Editing a minibinder against a Streptomyces IrrE-like protein

The starting design is a 68-residue minibinder that rests three helices and a loop against an IrrE N-terminal-like domain-containing protein from Streptomyces. All structures and binding outcomes here are computed, with none measured.

Target sequence: MELNMPTFDPEAELEKLSVPIQYLPLHDVLAAWDAEHGKVYCTLGLSPIQKRCALTHELAHIALKHQRCAFGDDSLTTLASISQERTAEMWAARKLITSVQLAVARESGLQPAAIARELEITPRIYRARLLAEQYDEQRWLGTDLELVGCS

Starting binder: YPALDDGDLWGEEWERAFSLAFALADEIRNDPELYEQLLSMAQNGRSPKIRRRAQLIVAAYRIIMASQ

This is the structural model for those sequences.
């Protein structure tokens, strides 16, 4: 069954985009998107779960067209970077956890750590998926609200 | 995966599974990968709680599709 079911594979997606992945020791991050050189870096020694989640997060930056601003490290640039990271994490979580998986897992009675193990993702990605679900509900309702200025 | 018995298709647990299947029905109908994923969780889920929840949702979904 598992061999015949497609799963989200960030390495395959990066290959489709012609974005190489360079594996090397990284000290401060698990992975990084280098928009200047069009490549992704990924640290060594990650579990398969950690790697899939980390690479999907970097793929999110590419899909969302995030680029590090070259203009400095002021507080506005820092806030934009925090927002980009949060948005990327939620995007990655949507790719890694489907609505069916989420529905089954949330109704199972399992604790979040056990859910993460069951779905073969990190607990951080599970929390981001819950937040993404909340934002999706707001987006459907908020389209009319944003157009008319209601909150 | 194990077949559900009559004791499984009643009460709040069953009603919740039916509600979830109903809410997801159109999405699952339009995407065969989601149905296969649901079946895989029912058959191959690591936790008994995951397998049971998925099995109830599969059973509910099949009833909904049969009634369309």
């Amino acid at each position: 069954m598992e061999l015949n079911m497609p799963t989200f594979d960030p390495e395959a997606e990066l290959e489709k985009l012609s974005v190489p992945i360079q594996y090397l020791p990284l000290h401060d991050v698990l992975a990084a998107w280098d928009a200047e050189h069009g490549k992704v870096y990924c640290t060594l020694g990650l579990s398969p779960i950690q790697k899939r989640c980390a690479l999907t997060h970097e793929l999110a930056h590419i899909a969302l067209k995030h680029q590090r601003c070259a203009f400095g490290d002021d507080s506005l640039t820092t806030l934009a970077s925090i927002s980009q990271e949060r948005t990327a994490e939620m995007w990655a979580a949507r790719k890694l956890i489907t609505s069916v998986q989420l529905a089954v897992a949330r109704e199972s009675g399992l604790q979040p750590a056990a859910i993460a193990r069951e779905l073969e993702i990190t607990p951080r990605i599970y929390r981001a998926r819950l937040l993404a679900e909340q934002y999706d509900e707001q987006r459907w309702l908020g389209t009319d609200l944003e157009l008319v200025g209601c909150s | 995966y194990p077949a559900l018995d009559d004791g499984d298709l009643w009460g709040e647990e069953w009603e919740r599974a039916f509600s979830l299947a109903f809410a997801l029905a159109d999405e699952i109908r339009n995407d065969p990968e989601l149905y296969e994923q649901l079946l895989s969780m029912a058959q191959n889920g690591r936790s008994p709680k995951i397998r049971r929840r998925a099995q109830l949702i599969v059973a509910a979904y099949r009833i909904i599709m049969a009634s369309q």

The binder's L24, I28, L34 and L38 gather around the target's T98, S99 and V100, while its M41, I50, R53, A54 and I57 surround the target's V104. At the edges, the binder's R16 and R46 form salt bridges with the target's E107 and E120. Each step edits the best design so far and is judged against it.

Is N44->W likely to make the binder stickier? No, likely less sticky. In helix 2, N44 has no steady target contact, and tryptophan only grazes the target's L3. The large ring finds little to cover, though that doesn't explain the loss.

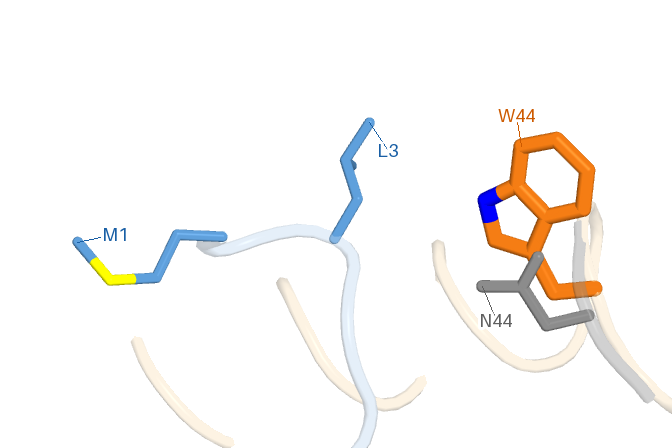
N44->W near the target's M1 and L3, with the old side chain gray, the new one orange and target residues blue. Only one of the repeated predictions is pictured each time, with dashes for its possible hydrogen bonds; the text goes by what most predictions agree on, which may be fewer bonds.

Would E36->D, S47->A and A54->E be a gain or a loss? A large predicted loss, with no reliable pose. E36 has no steady contact, but the loop's S47 touches the target's L110, and A54 in helix 3 meets the target's V104. Pushing a charge against that valine is a plausible cause, though the edits can't be separated.

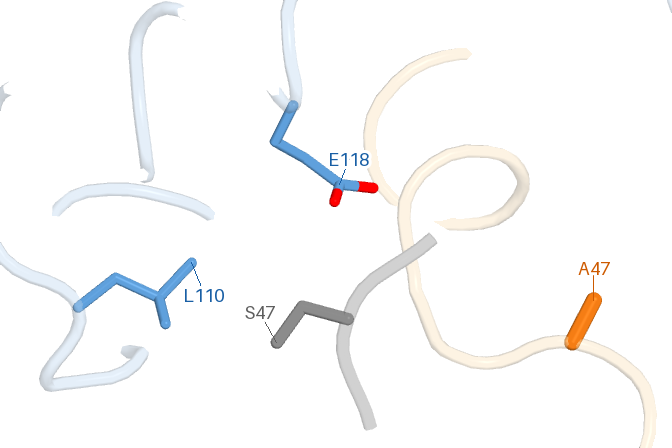
S47->A laid onto the earlier pose, beside the target's L110 and E118.

Any binding benefit from Q37->P? None. It's a severe predicted liability, leaving the binder's placement uncertain. Q37 hydrogen-bonds to the target's T98 and lies against Q101. Proline cannot make that side-chain bond and probably distorts helix 2 as well.

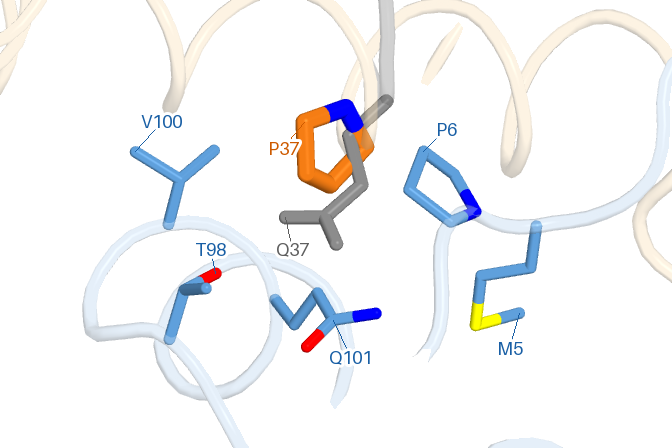
Q37->P near the target's T98, V100 and Q101.

Are R16->L, E33->K and L34->M likely to tighten the grip? No, they likely loosen it. In helix 1, L16 still touches the target's E107 but cannot keep arginine's salt bridge, which may account for the drop. In helix 2, neither residue at 33 makes steady contact, and M34 covers the target's T98 and V100 as leucine does. The binder's L24 gains contact with V100 while I28 loses it.

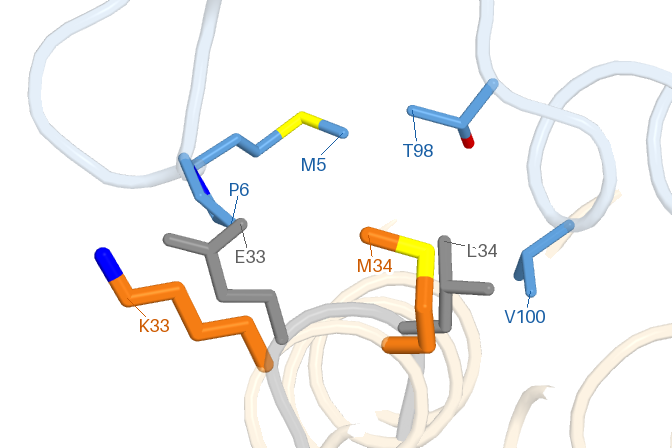
L34->M and E33->K near the target's P6, T98 and V100.

Would R16->Q, M41->N and R53->D help or hurt? They are predicted to hurt badly, and no convincing complex emerges. R16 and R53 both reach the target's E107, and M41 covers its Q101 and V104. The edits remove a salt bridge, put an acid near that glutamate and strip nonpolar cover from the valine, any of which could be costly.

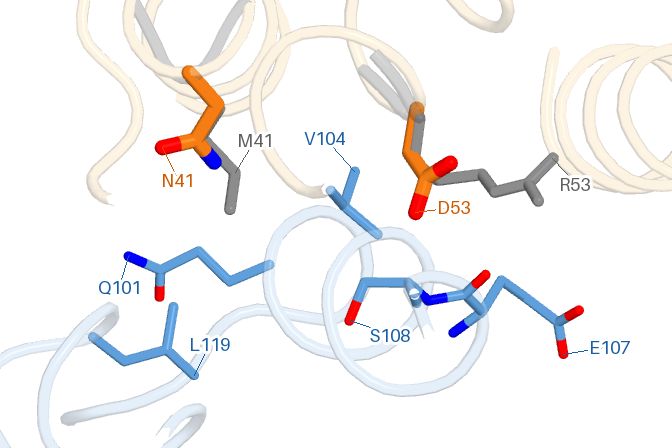
M41->N and R53->D laid onto the earlier pose, near the target's Q101, V104 and E107.

Is there any benefit from Q37->N? No, it's a predicted liability. Asparagine keeps the hydrogen bond to the target's T98 but no longer nestles against T98 and Q101. The two side chains differ only in length, which suggests that reach matters here along with the amide.

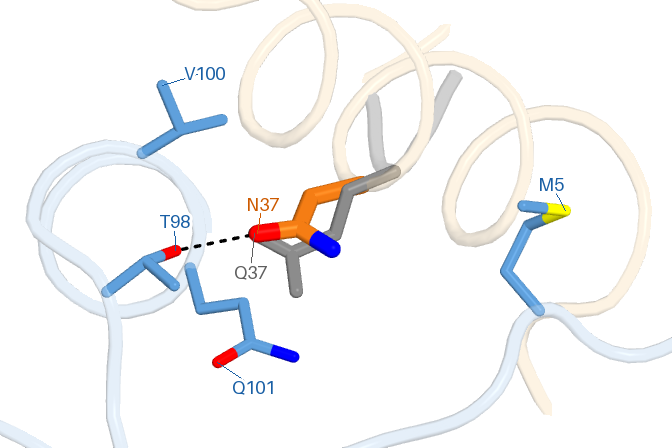
Q37->N beside the target's T98 and Q101.

Are L20->F, R53->P and A54->I likely to make the binder stickier? No, likely far less sticky, with no dependable pose. The binder's L20 touches the target's E107, R53 spans V104 and E107, and A54 sits against V104. Proline may disrupt helix 3, and the bulkier residues may crowd the interface.

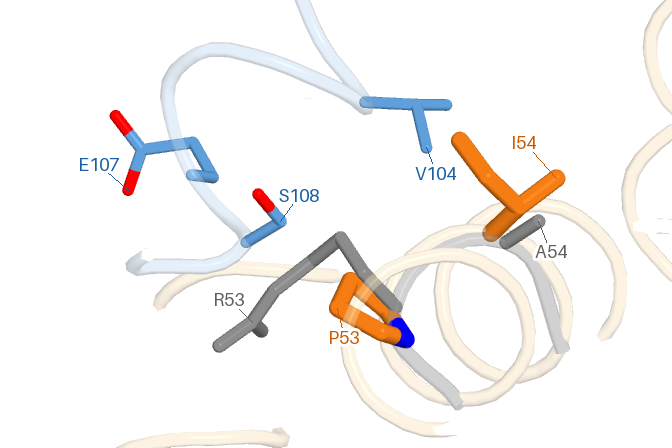
R53->P and A54->I laid onto the earlier pose, near the target's V104 and E107.

Would Y1->Q be a gain or a loss? A predicted gain, and the edit carries forward. Neither residue at the binder's N-terminus touches the target steadily. The binder's S40 picks up contact with the target's M5, but the contacts offer no clear link to this distant edit.

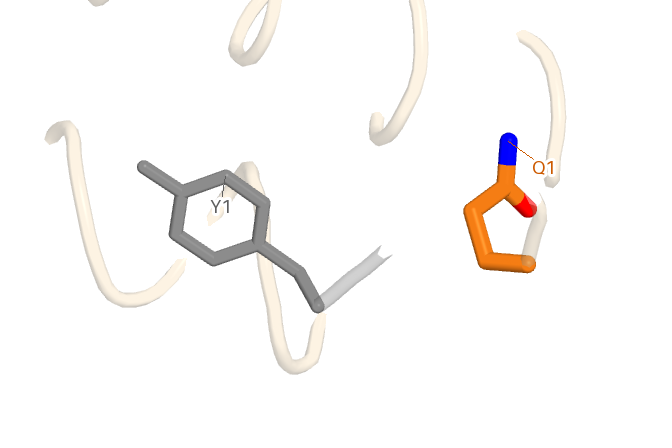
Y1->Q with the old binder laid onto the new pose and no target residue close enough to draw.

Any binding benefit from L24->M, I28->F and I50->K? None. They're a major predicted liability, and the pose becomes unreliable. L24 and I28 in helix 1 cover the target's V100, while I50 in helix 3 sits among its V104, A105, L110 and E118. Even with that glutamate nearby, burying lysine in so nonpolar a spot is probably expensive, though the other edits may contribute.

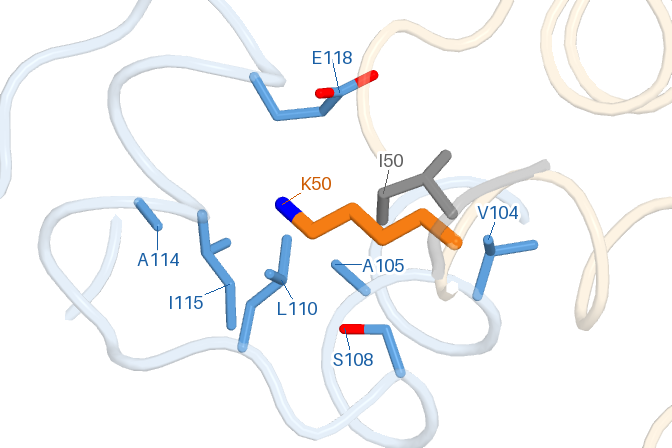
I50->K laid onto the earlier pose, among the target's V104, A105, L110 and E118.

Are F18->R, E33->R and K49->L likely to tighten the grip? Yes, likely tighter, and all three join Y1->Q in the best design so far. Position 18 in helix 1 stays off the interface. R33 settles against the target's P6, which glutamate only brushes. In helix 3, L49 keeps lysine's contacts with the target's S108 and L110 and adds G109, plausibly a better match for this uncharged loop.

Nearby, the binder's L20 leaves the target's E107, while R53 trades its hydrogen bond to E107's backbone for one to A103's, touches S108 and forms a salt bridge with E107. No single edit can claim the improvement.

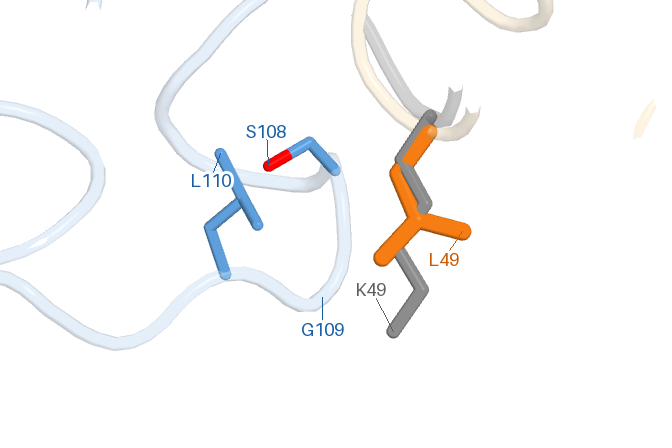
K49->L against the target's S108, G109 and L110.

Would S40->D, L49->V and V58->A be a gain or a loss? Neither, by prediction, so they are not kept. In helix 2, S40 just skims the target's M5, whereas D40 touches L3 and hydrogen-bonds to N4's backbone. The shorter V49 loses the target's G109, and position 58 stays out of contact. The binder's R33 leaves P6, and R53 gives up packing on V104 and E107 while bonding to the target's R106 backbone. Gains and losses may cancel.

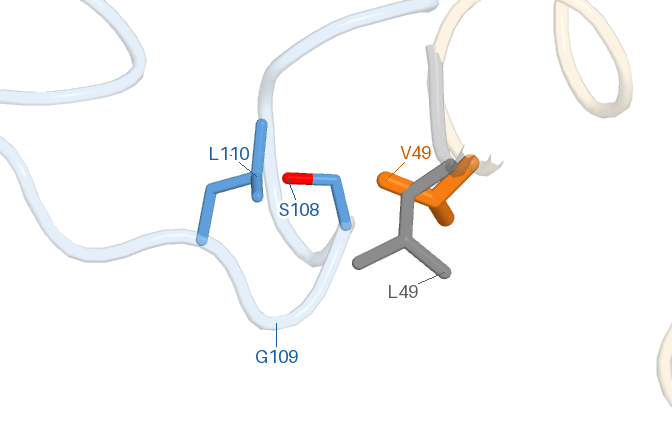
L49->V beside the target's S108, G109 and L110.

Any benefit from R16->W, R53->D and A54->L? None. The predicted loss is steep, with no trustworthy pose. R16 now only brushes the target's E107, while R53 holds the salt bridge. Aspartate there could repel E107, and leucine may not fit where A54 meets the target's V104.

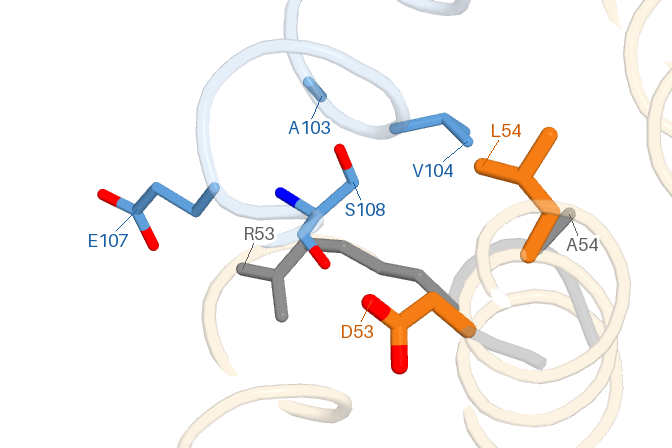
R53->D and A54->L laid onto the earlier pose, near the target's A103, V104 and E107.

Are L38->Q, S40->K and I57->F likely to make the binder stickier? No, likely much less so, and its position is left in doubt. S40 is peripheral, but L38 in helix 2 covers the target's V100 and I57 in helix 3 covers V104. A polar amide against one valine and a bulky ring against the other could each spoil the fit.

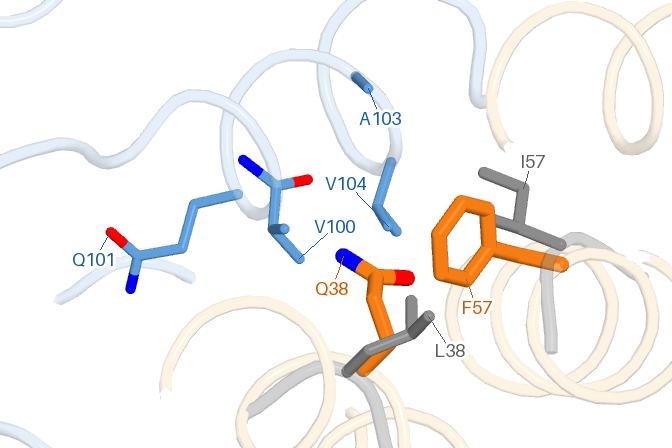
L38->Q and I57->F laid onto the earlier pose, near the target's V100 and V104.

Would R53->K help or hurt? Neither, in the prediction, and arginine stays. Lysine still lies against the target's V104 and E107 but loses the salt bridge, the A103 hydrogen bond and the S108 contact. The binder's L20 returns to E107 as L49 leaves G109. A long, positive side chain may matter more here than arginine's particular bonds.

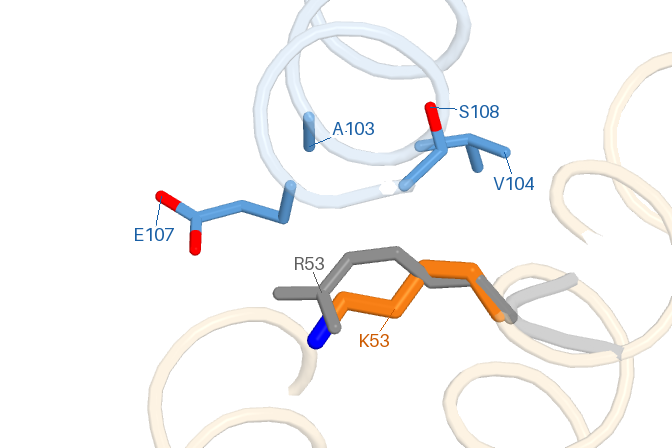
R53->K near the target's A103, V104, E107 and S108.

Any binding benefit from R16->H, R46->K and A54->N? None. They're a heavy predicted liability, with no credible pose. R16 contributes little contact, but the loop's R46 hydrogen-bonds with the target's E118 and pairs with E120. Lysine keeps the charge but may miss that geometry, while asparagine replaces A54 with something larger and polar beside the target's V104. The cause remains unresolved.

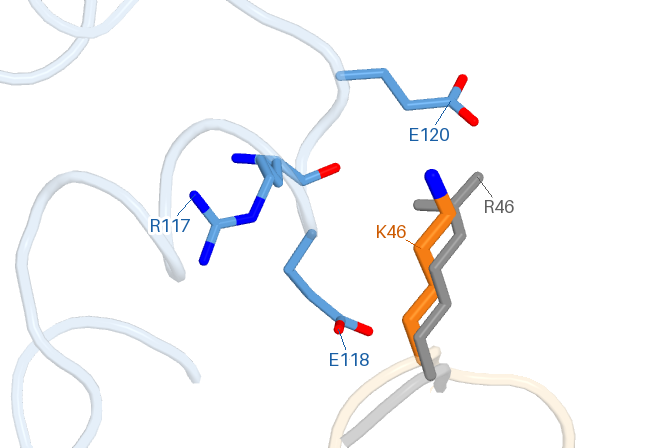
R46->K laid onto the earlier pose, beside the target's E118 and E120.

Is Q43->R likely to tighten the grip? No, binding is likely unchanged, and the edit is dropped. Neither side chain at this helix 2 position makes steady target contact, so the new charge apparently finds no partner.

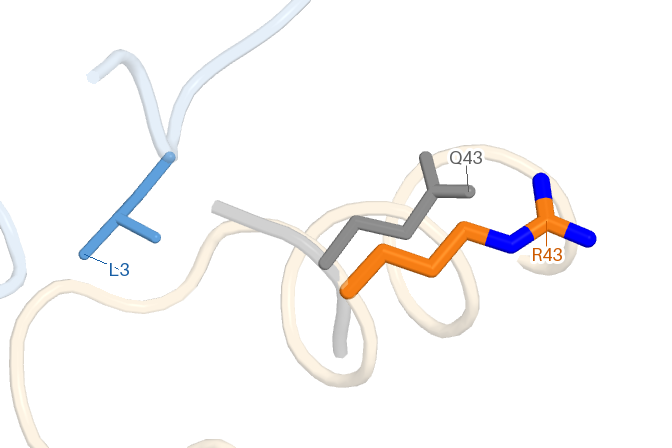
Q43->R near the target's L3.

Would S40->L, G45->K and L49->Y be a gain or a loss? A predicted loss. L40 improves on serine's light touch by covering the target's M5 and P6, but K45 loses glycine's slight contact with E118, and Y49 misses G109. In the binder's loop, R46 swaps a backbone hydrogen bond to E118 for a salt bridge, and S47 shifts from L110 toward E118. The binder's R33 also leaves P6, while L20 regains E107. Replacing the flexible glycine may unsettle the loop, though that edit isn't tested alone.

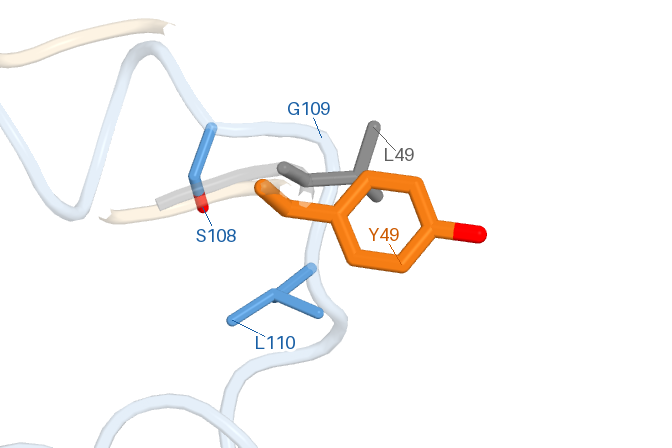
L49->Y beside the target's S108, G109 and L110.

Any benefit from R16->A, L24->P and M41->A? None. The predicted loss is large, and no pose is convincing. R16 is marginal, but L24 covers the target's S99 and V100, and M41 its Q101 and V104. Proline probably disturbs helix 1, while alanine at 41 may leave a gap.

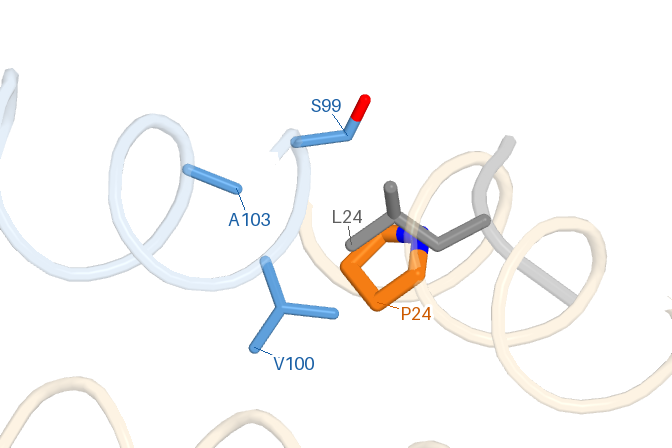
L24->P laid onto the earlier pose, near the target's S99, V100 and A103.

The best design overall carries Y1->Q, F18->R, E33->R and K49->L. It is predicted to bind far better than the start, with a confidently modelled interface.

Final binder: QPALDDGDLWGEEWERARSLAFALADEIRNDPRLYEQLLSMAQNGRSPLIRRRAQLIVAAYRIIMASQ

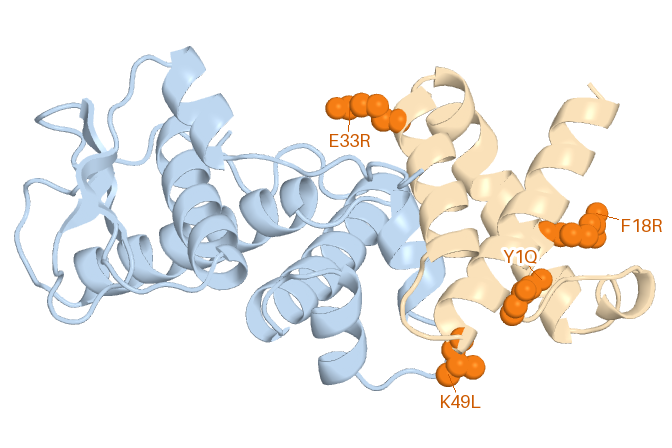
The final complex, with the target pale blue, the binder pale orange and side chains that differ from the start as orange spheres.

The predictions favor nonpolar cover for the target's two central valines: binder L24, I28, L34 and L38 around V100, and M41, I50, A54 and I57 around V104. Position 54 probably needs to stay small, since every larger replacement belongs to a variant that fares badly, though always alongside other edits. Leucine at binder position 49 appears to suit the target's S108 to L110 loop.

Around that center, the predictions favor glutamine's reach at binder position 37 for the target's T98 and Q101, and arginine or lysine at 53 beside its E107. The best design also keeps binder E27 bonded to the target's S99, R33 against its P6, and the R46 and S47 loop against its E118 and E120. The likely things to avoid are prolines in the contacting helices, an acid at 53, and polar, charged or oversized replacements in the nonpolar center.